Target, a ParB-like nuclease domain-containing protein from Cytophagales: MNLKAQLLELIKAEELDLLSSHKTLSLPVIERIYKKMRLNLRFGSIQVDKDIILNGHHRYLASRLANFPVDQVPGIKTAAKELIEWQNVELVEDDWDTEAKIRYLNKEDARYNDMSLEELLAKLDTIN

Starting binder, a nanobody (VHH): QVQLQESGGGLVQAGSSLRLACAATGSISSINAMGWYRQAPGKQRGMVAIIKSSGGTVYADSVKGRFTISRDNAKNTVYLQMNSLKPEDTATYYCHALSVGGLFPRGGPYEYWGQGTQVTVSS

Structure prediction before any mutation:
């Protein structure tokens, strides 16, 4: 079963306790975060107002799929954010991150988790 | 259920060599990487060396050129050859195995640790 199918099962089962403020999300971005969470990497807090995610949608979905914790902090709601039910969020195959961004994030994620980039890359390489 | 058993630690003089071994048993077909980590008192556990199932290796900068990780597939055992040992290498050395099952099943990662073996390097 692929990543998209597993996310759709979570949505269908109503296993998501927060709501989206974005209409689309990138599956490749979610997948990279998910793989890192499977390797026990922690990520920074997501921003939430009441039950609405203001920032960190990709981290939230990855965390629910991996059953891996991510902390929540109050965010400041920007103008006119809409509430989007997860069944109305489009999960797109388009990769929103460039190769340069992916390399940058690998460096930052390794630093945040007190490991070298080389260690992180070796662990990521074990995942097919 | 992967079990890891370390051996080969001890007390040695600076400049000496030691070879650590880690034998893996149990559900070993799913192991993607094995390696060695070390922890000195009051410090965080840190990577020393990793060997991937593909054969690729990675080393911490502090041990490059002195330590070599290798694998005997017939015995499901990884070795850490430690040459030119320094007092700074004094630590408990832990064997580690990474076994990531199906990429997309829900659940946490599968990491296994040995009990550790002490390496003490005196001046």

Residues are numbered sequentially along each chain, not by an antibody scheme. The site has two parts. The binder's CDR1, CDR2 and framework face the target's C-terminal stretch from E118 to I127, while CDR3 also reaches target Y34, R38, L65 and the N-terminus. Every structure here is a prediction, and every verdict rests on a computed interface score rather than a measurement. Each mutant is compared with the parent, the best design so far.

## Mutant 1

Q: Binder N32 rests on target T126, V58 lies against target E118 and A122, and the G107 backbone hydrogen-bonds to target R38. How do N32S, V58A and G107P fare together?

A: The mutant is inferior by the score, and no reliable pose emerges. Shorter side chains may give up packing, and proline may restrict CDR3, but the effects cannot be separated.

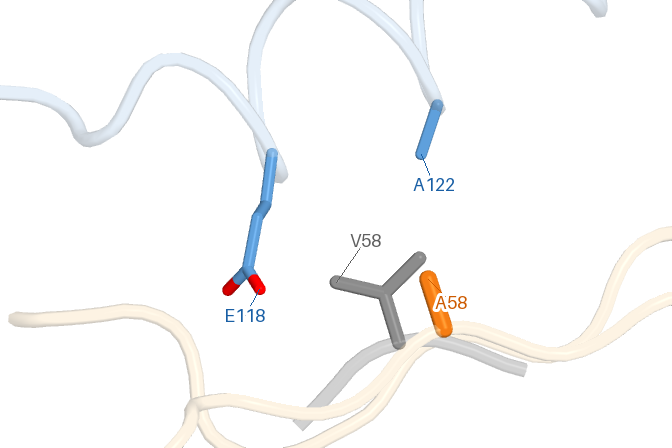
V58A beside target E118 and A122, with the old side chain gray, the new one orange and target residues blue. Only one of the repeated predictions is pictured each time, with dashes for its possible hydrogen bonds; the text follows the consensus of the predictions, so the two can differ.

## Mutant 2

Q: N32 touches target T126, and P109 in CDR3 sits against target R38 and L39. What follows from N32Q with P109I?

A: By the score, the pair is inferior. The model cannot place this binder with confidence. Either the longer glutamine or the branched isoleucine might fit poorly.

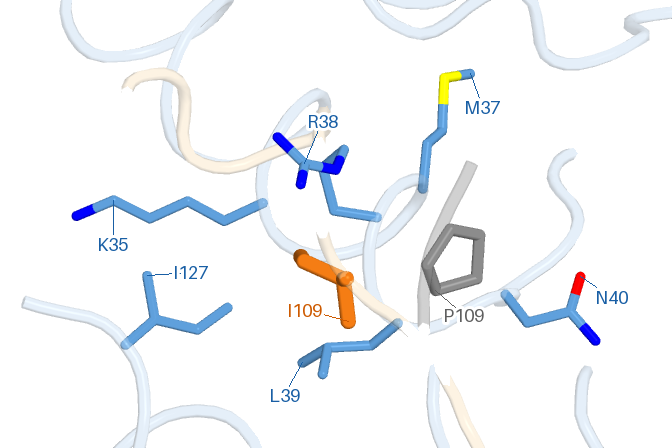
P109I, laid onto the parent's pose, near target R38, L39 and N40.

## Mutant 3

Q: What does P109A do alone, replacing the ring that lies against target R38 and L39?

A: It is superior by the score and becomes the parent. The A109 backbone hydrogen-bonds to the backbone of target R38 and to target N40, and binder E111 gains a salt bridge with target K123. Unlike proline, alanine has a backbone NH to donate, and its small side chain probably lets the two chains approach closely.

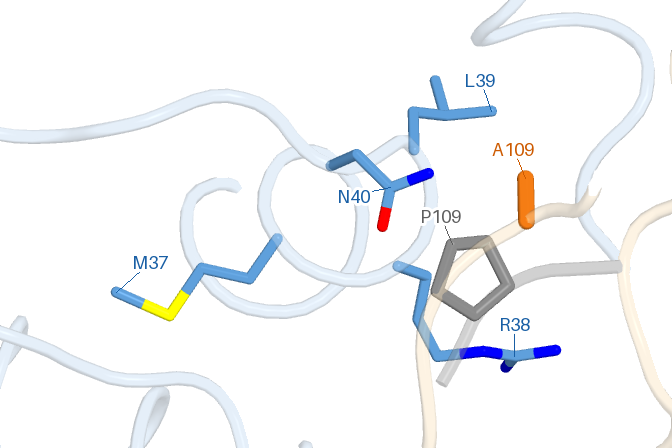
P109A with target M37, R38, L39 and N40.

## Mutant 4

Q: K52 in CDR2 lies against target D125 and T126 and forms a salt bridge with D125. What is the effect of K52A?

A: The result is far inferior by the score, with no dependable pose. Alanine has neither the charge nor the reach of lysine, so the salt bridge and the packing around it probably help anchor the binder.

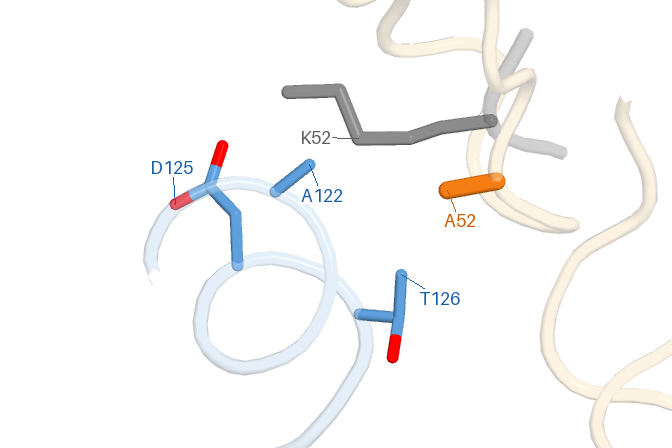
K52A with target A122, D125 and T126.

## Mutant 5

Q: I31 in CDR1 has no steady contact with the target, and G102 in CDR3 hydrogen-bonds through its backbone to target R38. How do I31F and G102P compare with the parent?

A: This mutant is far superior by the score, and both substitutions carry forward. F31 still makes no steady contact, and P102 keeps the bond to R38. Elsewhere, binder N32 gains a hydrogen bond to the target T126 backbone, Y37 bonds to target K123, and I50 meets target E119. Proline may steady CDR3, or phenylalanine may reshape CDR1, but neither is tested alone.

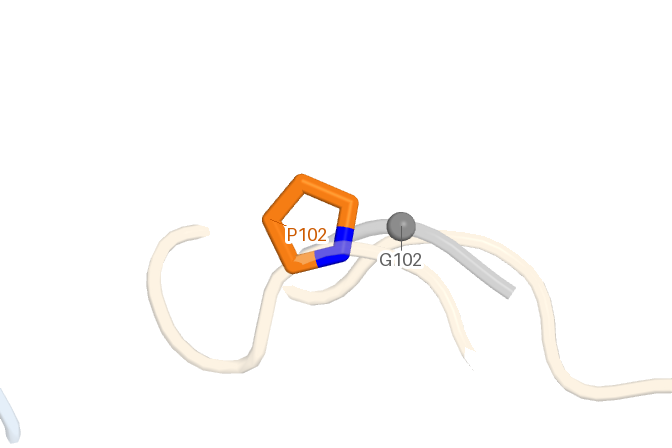
G102P, with no target residue close enough to be drawn.

## Mutant 6

Q: R106 in CDR3 touches target R38 and A66 and hydrogen-bonds to the target L65 backbone. Where does R106W leave the design?

A: It comes out inferior by the score. Tryptophan keeps the contact with R38 but not those with L65 and A66, and binder G107 loses its bond to R38. A rigid ring seems a poor substitute for arginine's long, flexible hydrogen-bond donor.

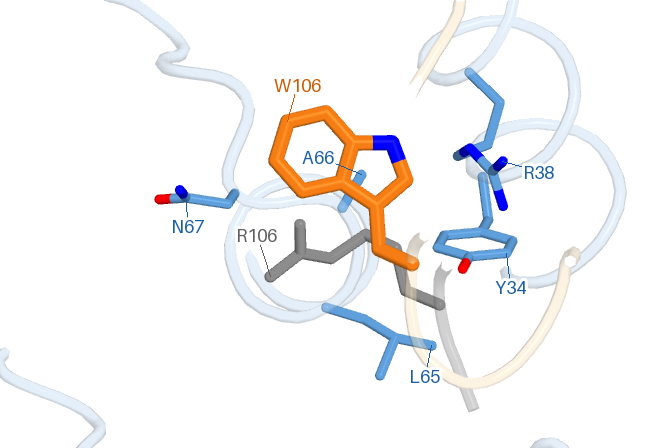
R106W with target R38, L65, A66 and N67.

## Mutant 7

Q: N32 now both touches target T126 and hydrogen-bonds to its backbone. What happens with N32S alone?

A: The score rates it inferior. Serine still touches T126, but the hydrogen bond is gone, as is the one from binder Y37 to target K123. Serine is polar too, but probably too short to reach the same partner.

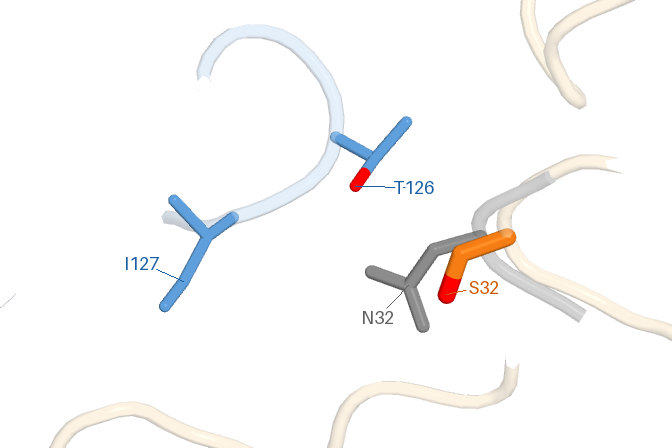
N32S with target T126 and I127.

## Mutant 8

Q: N32 bonds to the target T126 backbone, V58 contacts target E118 and A122, and R106 bonds to the target L65 backbone. What comes of N32L, V58Y and R106Y?

A: The trio is far inferior by the score and yields no trustworthy pose. Leucine cannot make asparagine's hydrogen bond, and either tyrosine might crowd its surroundings. No single cause can be picked out.

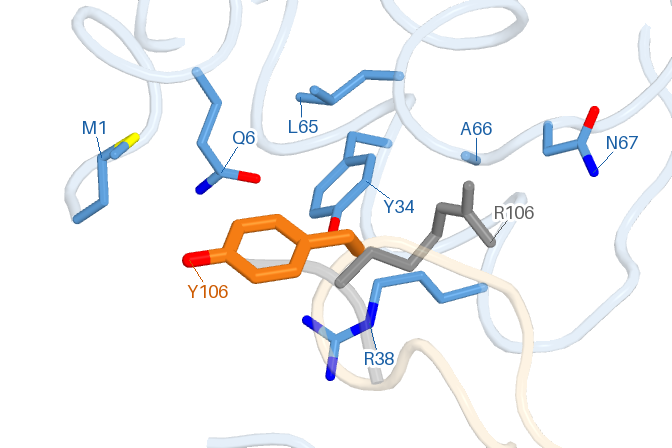
R106Y near target Y34, R38, L65 and A66.

## Mutant 9

Q: N32 bonds to target T126. In CDR3, L98 contacts target L39 and K123, and F104 lies among target N2, L3, Q6, E31 and Y34. How does the design respond to N32G, L98V and F104L?

A: By the score it is far inferior. The pose shifts, and all the new residues merely graze the target. Each substitution removes side-chain volume, so together they probably leave too little to hold the original fit.

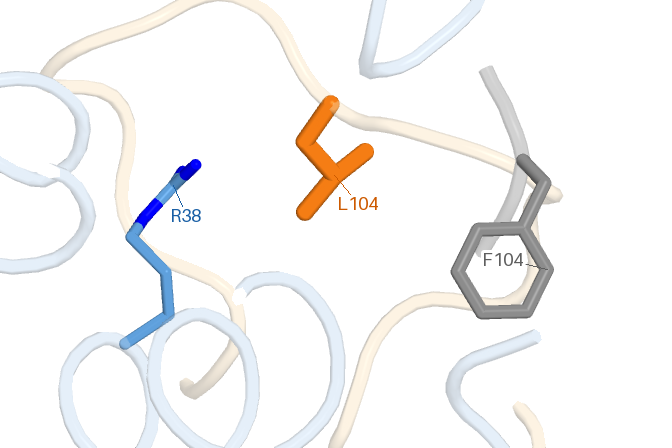
F104L near target R38, with the parent laid onto the new pose.

## Mutant 10

Q: I50 in CDR2 rests against target E119. What does I50K bring?

A: It proves far inferior by the score, and the model finds no convincing pose. Lysine beside a glutamate might seem a natural match, but target K123 is also near. The position may need compact, nonpolar packing more than a charge.

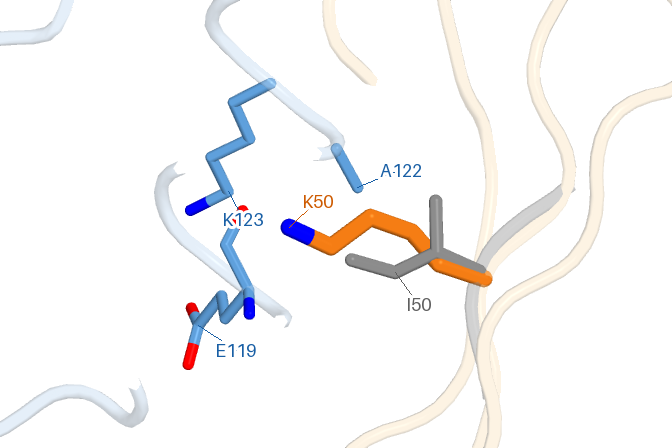
I50K, laid onto the parent's pose, with target E119, A122 and K123.

## Mutant 11

Q: A33 in CDR1 only brushes target T126, and L98 contacts target L39 and K123. L103 in CDR3 lies against target Y34, K35 and R38, with a backbone hydrogen bond to Y34. How do A33M, L98Y and L103V fare?

A: Together they are far inferior by the score. Without a reliable pose, the cause stays open. Methionine and tyrosine may add more bulk than fits, while valine shortens the reach toward the target helix.

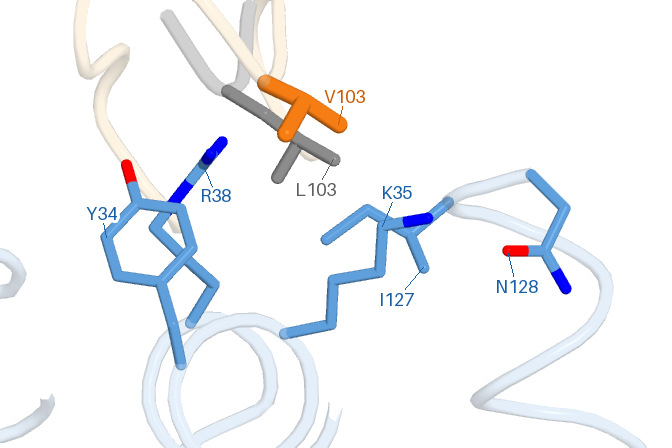
L103V near target Y34, K35 and R38.

## Mutant 12

Q: I50 contacts target E119, V58 contacts target E118 and A122, and P105 in CDR3 skims target M1 and Q6. What is the verdict on I50N, V58H and P105N?

A: Inferior by the score. H58 touches A122 and gains a hydrogen bond to target D125, but N50 and N105 hardly meet the target. Binder N32 and Y37 lose their bonds to the target T126 backbone and K123, and these losses may outweigh the new bond.

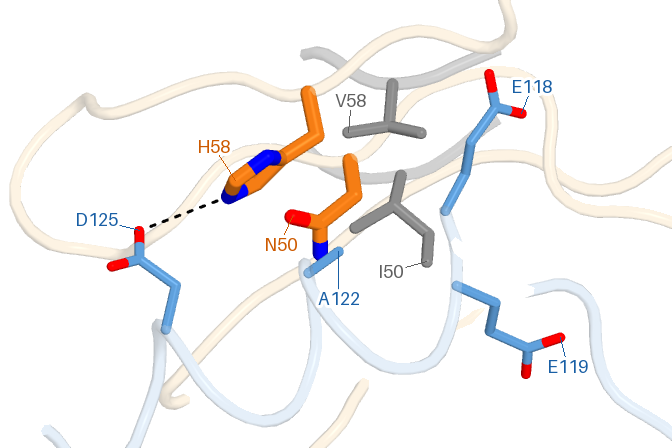
V58H and I50N with target E118, E119, A122 and D125.

## Mutant 13

Q: Y59 in CDR2 has no steady target contact. In CDR3, G101 grazes target R38, and P105 grazes target M1 and Q6. What do Y59S, G101R and P105V do?

A: The combination is superior by the score and becomes the parent. R101 hydrogen-bonds to R38 through its backbone, S59 makes no steady contact, and V105 only brushes target Y34. Binder F104 gains a backbone bond to Y34 and packing against target L65, while P102 and L103 lose their backbone bonds. CDR3 appears to settle into a new arrangement, though no one substitution can take the credit.

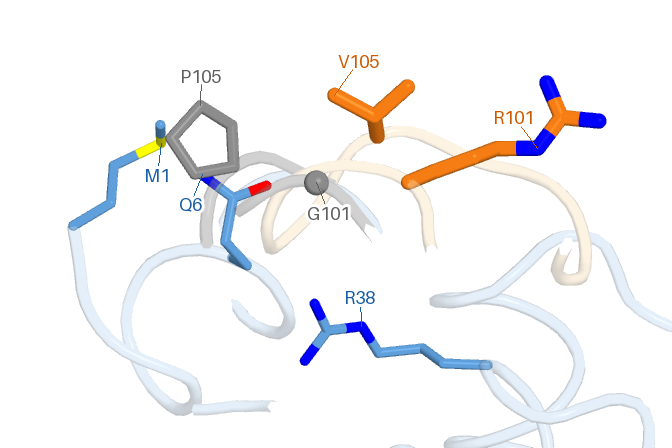
G101R and P105V with target M1, Q6 and R38.

## Mutant 14

Q: L103 now only skims target Y34, R38 and N128, and G108 sits loosely by target M37, R38, N40 and F68. How does L103G with G108L compare?

A: The score marks it inferior. G103 makes a backbone bond to R38, and L108 packs against N40 and F68. However, binder V100 loses its contact with R38, and F104 its bond to Y34. Moving bulk along the loop may unsettle its neighbours.

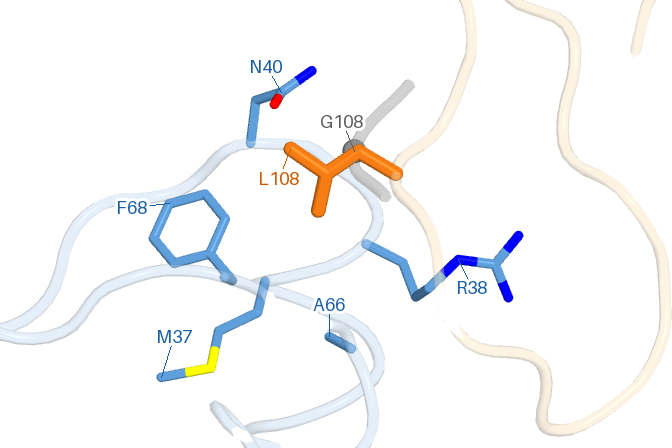
G108L with target R38, N40 and F68.

## Mutant 15

Q: The A109 backbone hydrogen-bonds to the target R38 backbone and to target N40. What is the effect of A109W?

A: This mutant is far inferior by the score. Tryptophan lies against target R38, L39 and N40, but both hydrogen bonds vanish. Its bulk probably holds the backbones apart, which fits alanine's earlier advantage over proline.

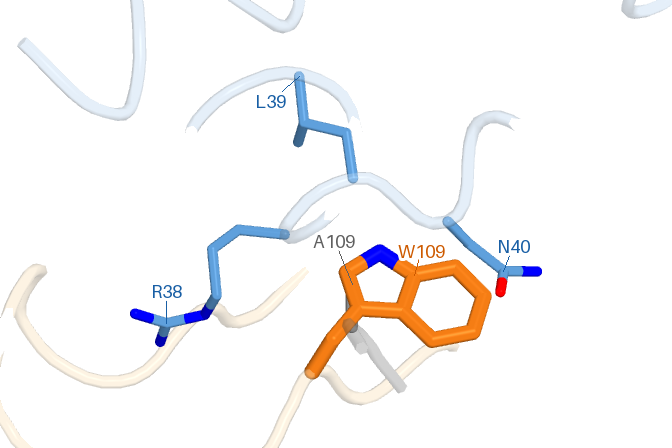
A109W with target R38, L39 and N40.

## Mutant 16

Q: N32 hydrogen-bonds to the target T126 backbone. What changes with N32K?

A: By the score, the design is far inferior. Lysine touches T126 without making the bond, and binder G107 and E111 lose their bonds to target A66 and N40. Considered alongside serine, this suggests that the position needs asparagine's particular length and amide geometry.

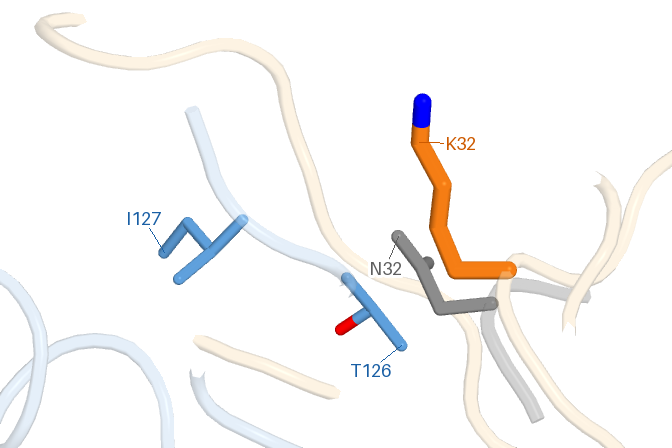
N32K with target T126 and I127.

## Mutant 17

Q: F104 nestles among target M1, N2, L3, Q6, Y34 and L65. R106 forms a salt bridge with target E15 and touches target N67, while G108 lies loosely near target N40. What follows from F104T, R106L and G108T?

A: The outcome is far inferior by the score. T108 hydrogen-bonds to N40 and meets target R38 and F68, but T104 and L106 scarcely reach the target. The new contacts probably cannot make up for losing both the aromatic packing and the salt bridge.

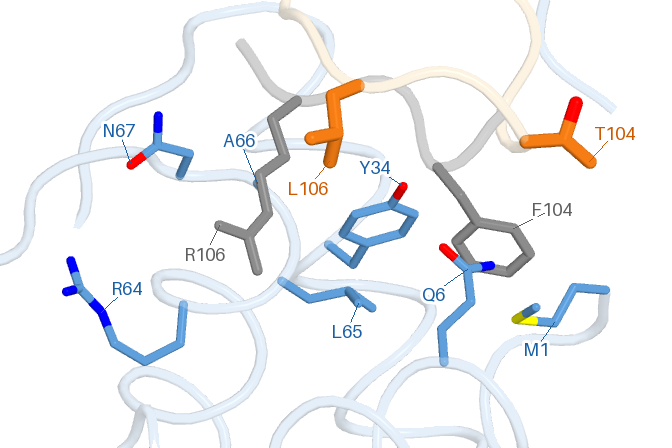
F104T and R106L with target M1, Q6, Y34, L65 and N67.

## Mutant 18

Q: V58 contacts target A122, L98 contacts target K123, and R106 pairs with target E15 and touches N67. How do V58H, L98S and R106W fare?

A: They are far inferior by the score, and the pose moves. H58 again bonds to target D125, but S98 has no steady contact, and W106 keeps N67 without the salt bridge. R106W is inferior alone in an earlier parent, so it plausibly contributes, as may the lost leucine packing.

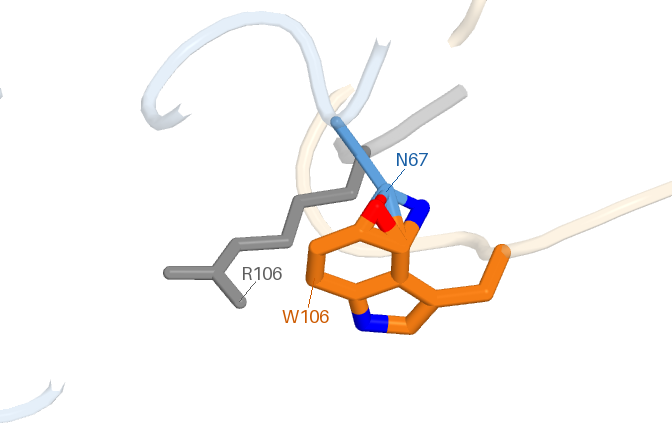
R106W beside target N67, with the parent laid onto the new pose.

## The overall best

Mutant 13 is the best design, carrying I31F, Y59S, G101R, G102P, P105V and P109A. It is far superior to the start by the score, and its interface is predicted with confidence.

Final sequence: QVQLQESGGGLVQAGSSLRLACAATGSISSFNAMGWYRQAPGKQRGMVAIIKSSGGTVSADSVKGRFTISRDNAKNTVYLQMNSLKPEDTATYYCHALSVRPLFVRGGAYEYWGQGTQVTVSS

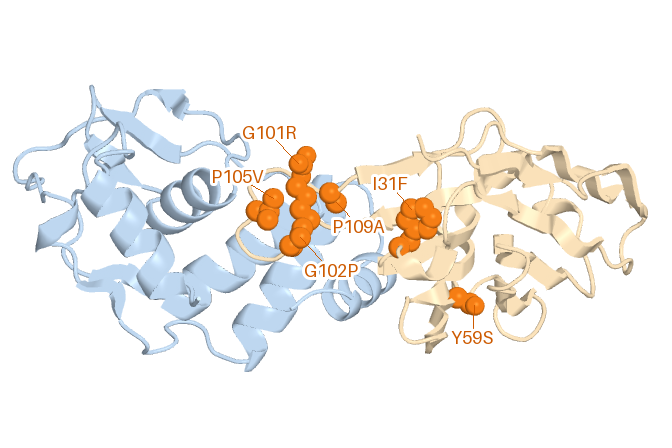
The whole final complex, with the target pale blue, the binder pale orange and the side chains that differ from the start as orange spheres.

## What this target wants

Along the target's C-terminal helix, the predictions favor asparagine at binder position 32 to bond with the T126 backbone, lysine at 52 to pair with D125, and nonpolar isoleucine at 50 against E119. Single substitutions support each choice. Binder Y37 adds hydrogen bonds to target E119 and K123, while M47, V58 and L98 supply packing, though none of these is tested alone.

In CDR3, the predictions favor a small residue with a free backbone NH at 109, beside target R38 and N40, and arginine at 106, which reaches target E15 in the final model. Aromatic F104 fills the patch between the target's N-terminus, Y34 and L65, although it is only ever replaced alongside other residues. F31, S59, R101, P102 and V105 arrive in groups and may help through loop shape more than side-chain contact.

The predictions disfavor bulk at binder position 109, tryptophan at 106, lysine at 50, and removing the side chains of N32 or K52. A new contact, such as those made by H58, L108 or T108, is not expected to strengthen binding when established hydrogen bonds and packing are lost along with it.